The starting design is a nanobody (VHH) that sits against a minor capsid protein from Bacillales.

Target sequence: MVRPIPKQLLIHSVQYREYEQNERWGERWLDIVPVINVLVKPSTSLTVTATGEQVNSQSILFLDAKYSKPFVEMKEKSEVIFNGRTMKVNKVSPFYTFDGDLPHHYEVELI

Starting nanobody: EVQLQESGGGLVQAGGSLRLSCAASGRTLISGANGWFRQAPGKEREFVAEIFGRLEFAYYADSVKGRFTISRDNAKNTVYLQMNSLKPEDTAVYYCAANVQNTRPERYWGQGTQVTVSS

Co-folded model of the target and the binder:
């Protein structure tokens, strides 16, 4: 039996603007969607952007399948706004338990 | 292209302890779930324990809860299973497993290590 991320850790809310690329329209960011019951942890880990630039990640965002609403698979280049700071989604890592074929949670690198 | 190699199995008396190791090569273990399964002769492979995510959530089968502890050393790219208070019913081949995914799960298995618990 697999437990969700403990709800007492999921104390944050963020605003999310999904990145969309279309051959006809180019790039855009969609309207803000609030995402509740998440965890934003500070991070200093090195990471690599989509263009190959090496940068420090600012935070790791955790979304839990049971508690986070909505439970969204965030997209690279999307915007996440937290406490007045706008960060970009650099990498989205889904995590599965051995029993499940749906994600247990996401870990999202923000830069 | 993850390769997993188990070690630390052997023969032990009931009540004893063993520590299994699973060294991974090819990819870092923190990119997915890591775990242990076991298979006794004539039985299906069963879940024992798993650890996953940056917060290192750990889950156990009810039959081993309180006796076994899974842990991970990211610097050595190695997963451990500490098995205490061993019972004859813990006798099995123990397999290390990894789900290595950032997009889709794909499970890799080690070759197994025999654990035999004598009464």
């Amino acid at each position: 039996m697999v437990r969700p991320i403990p709800k007492q850790l999921l104390i944050h809310s963020v605003q999310y603007r999904e990145y969309e690329q279309n051959e006809r329209w180019g790039e855009r960011w969609l309207d803000i969607v609030p995402v509740i019951n998440v965890l934003v942890k500070p991070s200093t880990s090195l990471t690599v952007t989509a263009t190959g630039e090496q940068v420090n990640s600012q935070s790791i965002l955790f979304l839990d399948a049971k508690y986070s609403k909505p439970f969204v698979e965030m997209k690279e280049k999307s915007e996440v706004i937290f406490n007045g700071r706008t960060m970009k989604v650099n990498k989205v890592s889904p995590f599965y338990t051995f029993d499940g074929d749906l994600p247990h949670h996401y870990e999202v690198e923000l830069i | 292209e993850v390769q997993l190699q188990e070690s630390g199995g052997g023969l032990v008396q009931a009540g004893g302890s063993l520590r299994l190791s699973c060294a991974a090569s090819g990819r870092t273990l923190i990119s997915g779930a890591n775990g242990w399964f076991r298979q006794a002769p004539g039985k299906e492979r069963e879940f024992v324990a798993e650890i996953f995510g940056r917060l290192e959530f750990a889950y156990y089968a009810d039959s081993v809860k309180g006796r076994f502890t899974i842990s991970r050393d990211n610097a050595k790219n190695t997963v451990y299973l500490q098995m205490n208070s061993l019972k004859p019913e813990d006798t099995a081949v123990y397999y290390c497993a990894a789900n290595v995914q950032n997009t889709r799960p794909e499970r890799y298995w080690g070759q197994g290590t025999q654990v035999t618990v004598s009464s």

Numbering runs sequentially along each chain, not by an antibody scheme. All structures here are models, and every effect on binding is a prediction drawn from them.

Binder residues from all three CDRs and the framework gather around F98, in the target's Y96–D99 loop. CDR2 also reaches the neighbouring strands and the target's N-terminal stretch. Each round modifies the reference, meaning the best design so far.

## Round 1: L55A, F57W

Binder L55 rests on target F62, and binder F57 on target I5 and P6. Consider L55A with F57W: relative to the starting design, predicted affinity is sharply lowered. The model cannot place this variant reliably, so contacts cannot distinguish lost packing at 55 from excess bulk at 57.

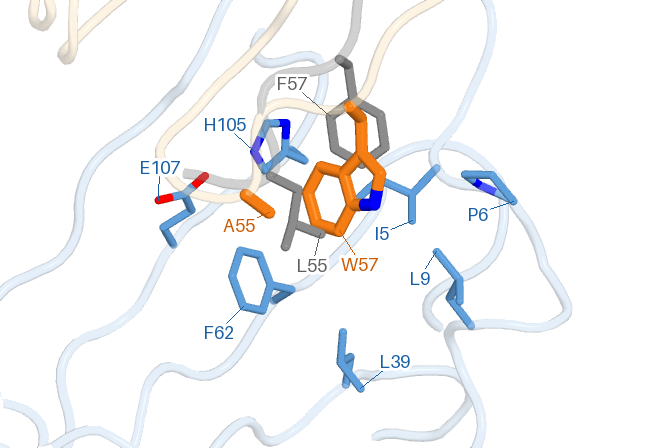
L55A and F57W near target I5, P6 and F62, with old side chains gray, new ones orange and target residues blue. Each close-up shows one of several predicted models, with close polar atoms joined by dashes; the text counts only contacts that most of the models share.

## Round 2: A33N, N99K

Binder A33 and N99 both touch target F98. The A33N/N99K variant's affinity is estimated to be higher than the reference's, and it becomes the new reference. Both keep touching F98, while N33 hydrogen-bonds to the backbone of target Y96, and K99 to that of T97, F98 and G100. Donors for this loop's backbone probably help, though the two substitutions cannot be credited separately.

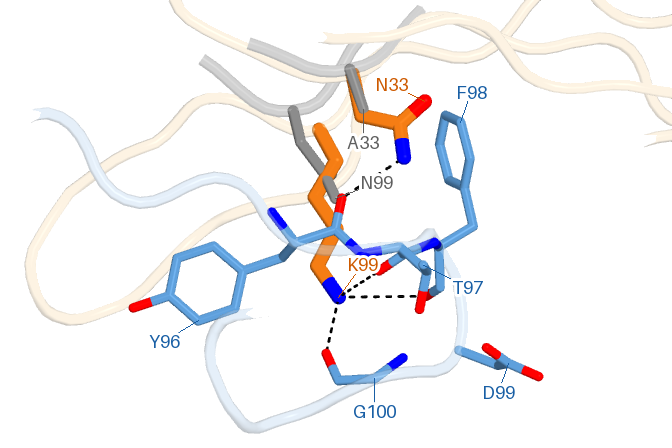
A33N and N99K beside target Y96 through G100.

## Round 3: N34D, Y59P

Binder N34 grazes target F98, while Y59 lies against target V2 and R3 and hydrogen-bonds to H104 and the R3 backbone. Carrying N34D and Y59P, the binder is predicted to bind worse than the reference. D34 stays peripheral, and P59 only touches R3. Proline cannot donate hydrogen bonds, which plausibly contributes.

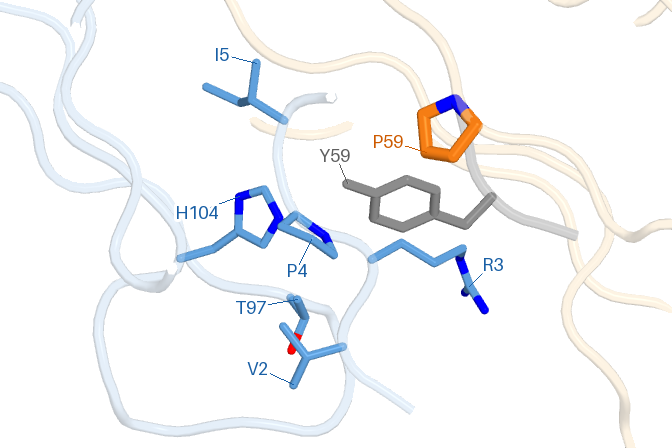
Y59P near target V2, R3 and H104.

## Round 4: S31I, G53V

Binder S31 skims target F95, and G53 skims target F95, H105 and E107. Swapping in S31I and G53V is expected to make a stronger binder, so both carry forward. Neither makes substantial contact itself. Elsewhere, binder E50 gains a salt bridge to target R3, and binder F52 reaches target Y96. The benefit may be indirect, through loop shape.

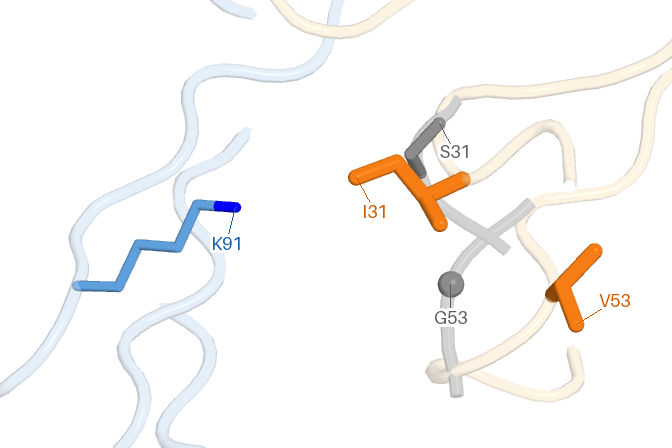
S31I and G53V with target K91, the old binder overlaid on the new pose.

## Round 5: N33G, F52W, Y59F

Binder N33 bonds to the target's Y96 backbone, F52 nestles among target F95, Y96, T97, H104 and H105, and Y59 bonds to the target's R3 and P4 backbone. Bearing N33G, F52W and Y59F, the binder is modelled to bind less strongly. Those hydrogen bonds disappear, and W52 trades Y96 and T97 for target P4 and I5. Any of these changes could be responsible.

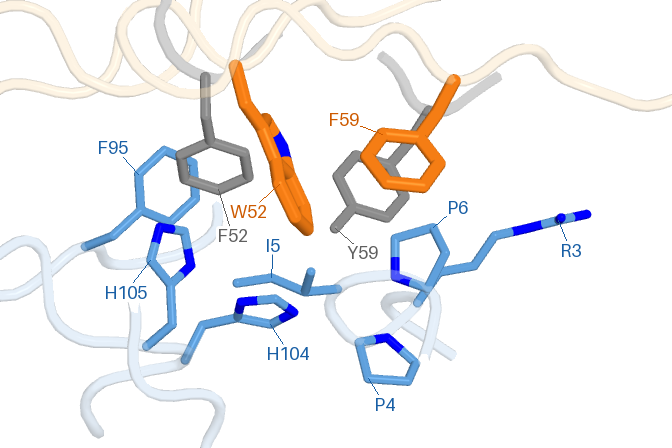
F52W and Y59F near target R3, P4, I5, F95 and H104.

## Round 6: F52M, A97L

Binder F52 occupies the target's F95–H105 patch, and binder A97 touches target F98. The F52M/A97L variant, set against the reference, is a much weaker binder by prediction. L97 retains F98, but M52 touches only target I5, and binder N33 loses its hold on the loop. Flexible methionine may substitute poorly for a flat ring, although crowding by L97 is also possible.

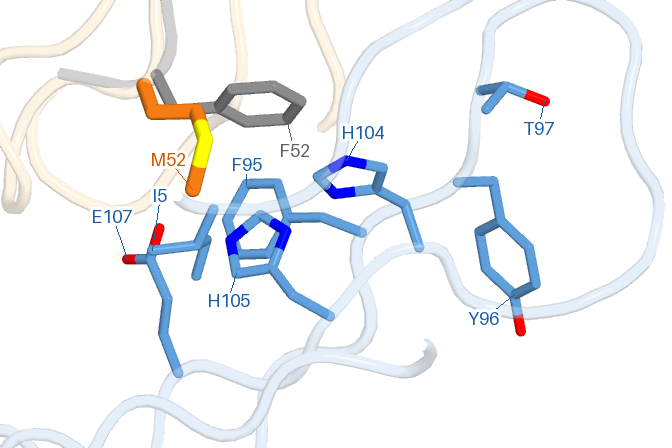
F52M near target I5, F95, H104 and H105.

## Round 7: E50K, T103V, R107Y

Binder E50 pairs with target R3 and touches T97 and F98. Binder T103 brushes target Y96, and R107 contacts target F98 and its backbone. Consider E50K, T103V and R107Y together: computed affinity is lowered. Y107 preserves the F98 contacts and V103 has no lasting partner. K50 reaches the Y96 backbone but forfeits the salt bridge, making charge reversal a reasonable suspect.

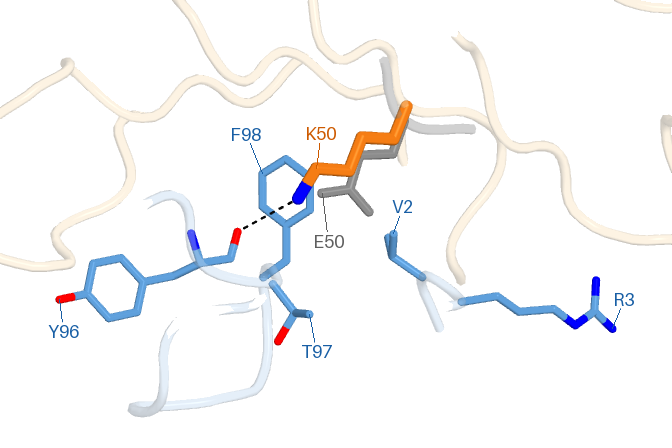
E50K near target R3, Y96 and F98.

## Round 8: F57G, N102M

Binder F57 now leans on target P6 and L9, while N102 just reaches target P94. The F57G/N102M variant's affinity is estimated to be far below the reference's. Neither new residue holds a contact, and CDR2 loses its salt bridges to target R3 and K41. Glycine may both uncover a hydrophobic patch and loosen CDR2.

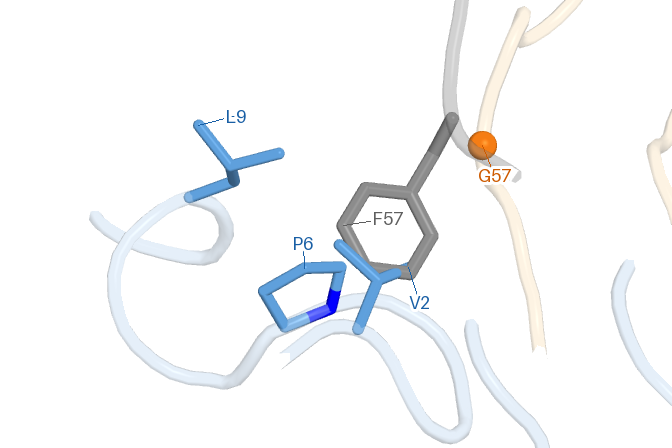
F57G near target P6 and L9.

## Round 9: E50I

Binder E50 lies against target T97 and F98, its carboxylate paired with R3. Carrying E50I alone, the binder is predicted to bind worse. I50 touches target V2 and F98 but cannot form a salt bridge. Extra hydrophobic surface apparently does not repay the loss of an acidic group here.

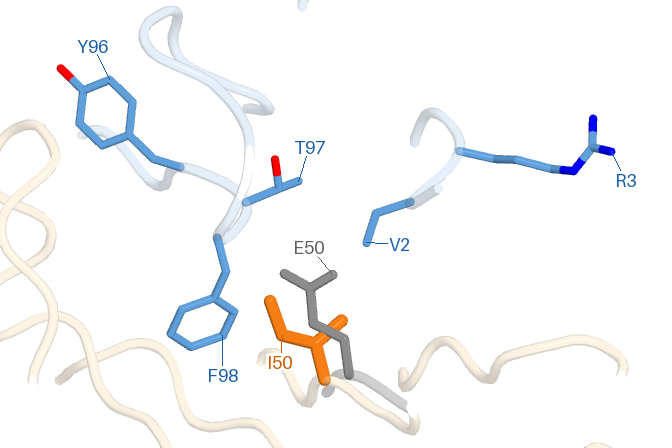
E50I near target V2, R3 and F98.

## Round 10: N33Y

Binder N33 touches target F98 and bonds to the Y96 backbone. Swapping in N33Y is expected to leave a weaker binder. Tyrosine contacts target T97 and F98 and hydrogen-bonds to H104, but gives up the Y96 bond. A compact amide seems better matched to that backbone than a long ring.

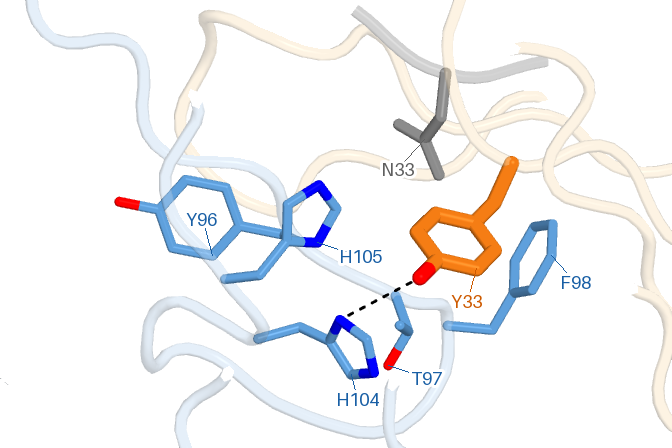
N33Y near target Y96, F98 and H104.

## Round 11: F52D

Binder F52 lies among the rings of target F95, Y96, H104 and H105. Bearing F52D, the binder is modelled to bind far less strongly. No dependable pose emerges. Aspartate probably fails to fill this aromatic patch, and burying its charge would be costly.

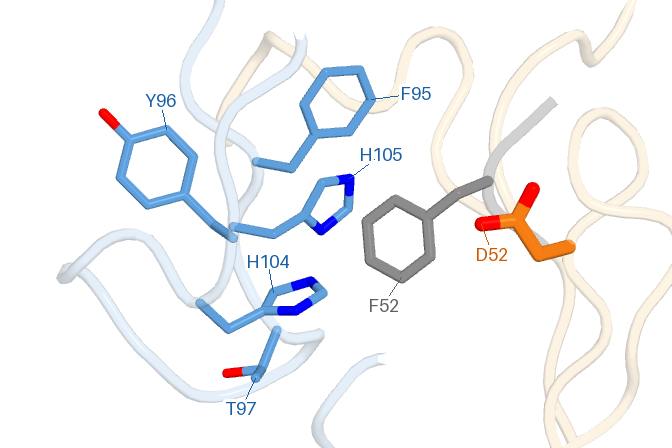
F52D near target F95, Y96, H104 and H105.

## Round 12: F57L, K99R

Binder F57 covers target P6 and L9, while K99 touches target Y96 and F98 and bonds to the loop's backbone. The F57L/K99R variant is a roughly equivalent binder by prediction, so the reference stays. L57 contacts target I5 and P6, and R99 keeps the backbone bonds, adding one to F98. Each likely preserves the needed chemistry, though opposing effects could cancel.

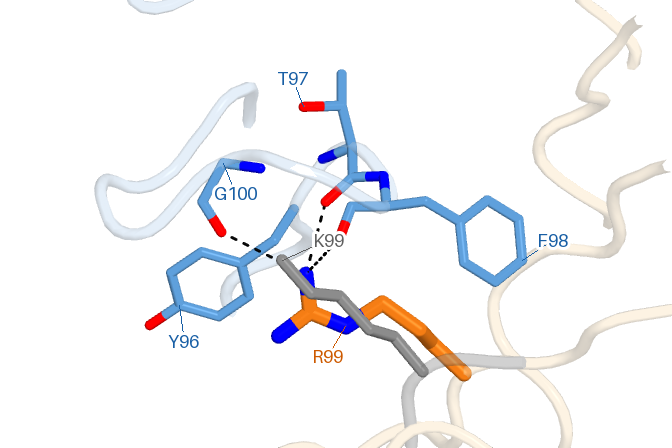
K99R beside target Y96, T97, F98 and G100.

## Round 13: L29D, N102G, T103P

Binder L29 has no consistent target contact, N102 brushes target P94, and T103 brushes target Y96. Consider L29D, N102G and T103P: predicted affinity is raised, and all three enter the reference. D29 stays off the interface, G102 forms a backbone-to-backbone hydrogen bond with P94, and P103 grazes P94. Binder Q101 also gains a bond to the Y96 backbone. The glycine–proline pair may shape CDR3 to fit, though no substitution is isolated.

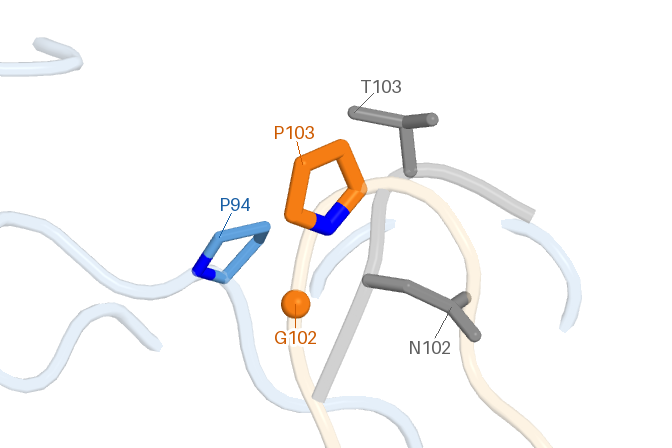
N102G and T103P beside target P94.

## Round 14: E50R, L55N, R107T

Binder E50 and R107 both touch target F98 and bond to its backbone, while L55 rests on target I5 and F62. The affinity of the E50R/L55N/R107T variant is estimated to be far lower than the reference's. Its placement is too uncertain to read contacts. Charge reversal, a polar group on a hydrophobic patch and a shorter reach toward F98 could each hurt.

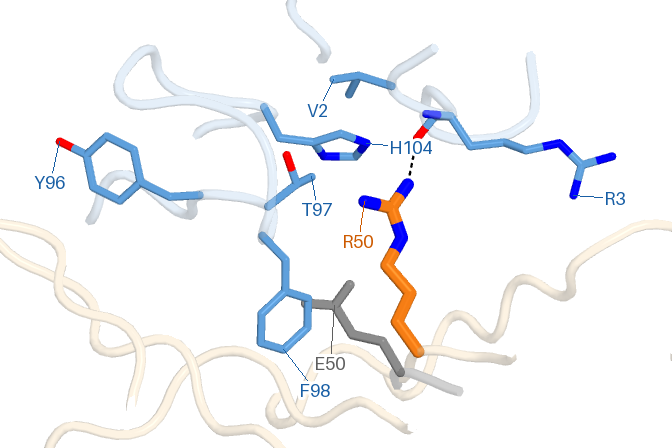
E50R near target R3, T97 and F98.

## Round 15: F57V

Binder F57 now touches only target P6. Carrying F57V, the binder is predicted to bind better and becomes the reference. Valine keeps the P6 contact, while binder E56 regains a salt bridge to target K41 and binder Y59 engages target P4. A compact, branched side chain may cover P6 adequately while letting its neighbours settle.

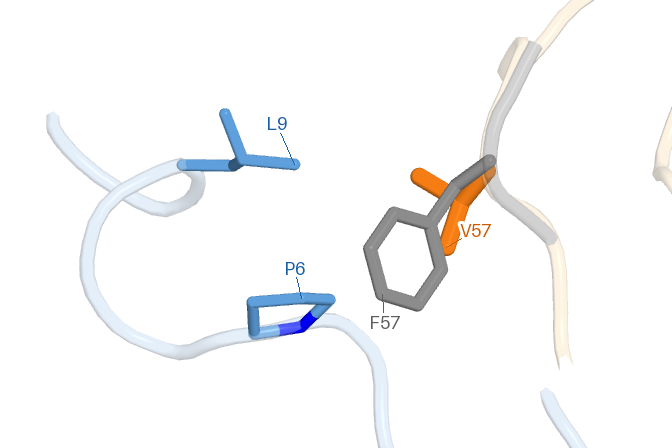
F57V near target P6 and L9.

## Round 16: L55I, Q101N

Binder L55 spans target I5 and F62, while Q101 touches target F95 and Y96 and bonds to the Y96 backbone. Swapping in L55I and Q101N is expected to give a weaker binder. I55 loses I5, N101 loses Y96, and salt bridges to target K41 and E109 disappear. Even these conservative changes may leave side chains short of their partners.

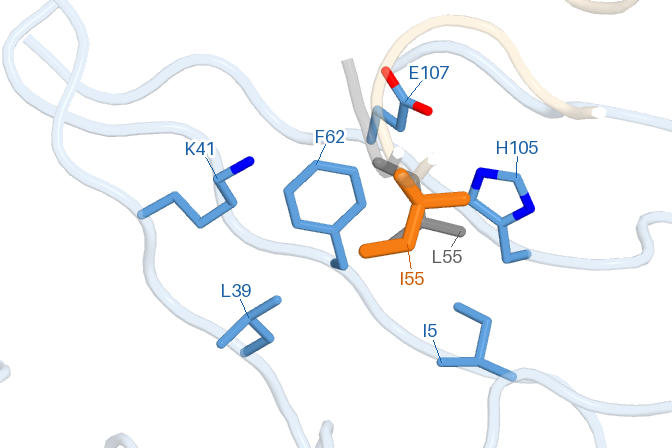
L55I near target I5, K41 and F62.

## What this target wants

The best design comes from round 15 and is predicted to bind far better than the start. It carries L29D, S31I, A33N, G53V, F57V, N99K, N102G and T103P.

Final nanobody: EVQLQESGGGLVQAGGSLRLSCAASGRTDIIGNNGWFRQAPGKEREFVAEIFVRLEVAYYADSVKGRFTISRDNAKNTVYLQMNSLKPEDTAVYYCAAKVQGPRPERYWGQGTQVTVSS

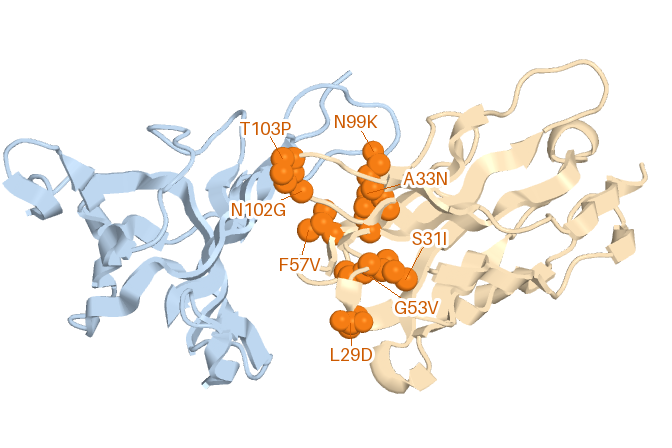
The final complex, target pale blue and binder pale orange, with side chains that differ from the start as orange spheres.

The predictions favor enclosing target F98, here with binder N33, F37, E50, A97, K99 and R107, while hydrogen-bonding to the surrounding backbone. That suggests asparagine at binder position 33, a long basic side chain at 99, glutamine at 101 and glycine–proline at 102–103, although several were tested only in combination.

In CDR2, they favor phenylalanine at 52 for the target's aromatic patch, leucine at 55 for I5 and F62, a compact hydrophobe at 57 for P6, and tyrosine at 59 for P4 and H104. Binder R54 pairs with target E107 and E109, and binder E56 with target K41. Glutamate is preferred at 50, though in the final model it bonds to the F98 backbone, lacks the R3 salt bridge and sits near the like-charged target D99.

They disfavor replacing binder E50 or F52, putting tyrosine at 33, and, less certainly, altering L55, removing the hydroxyl at 59, or placing glycine or tryptophan at 57.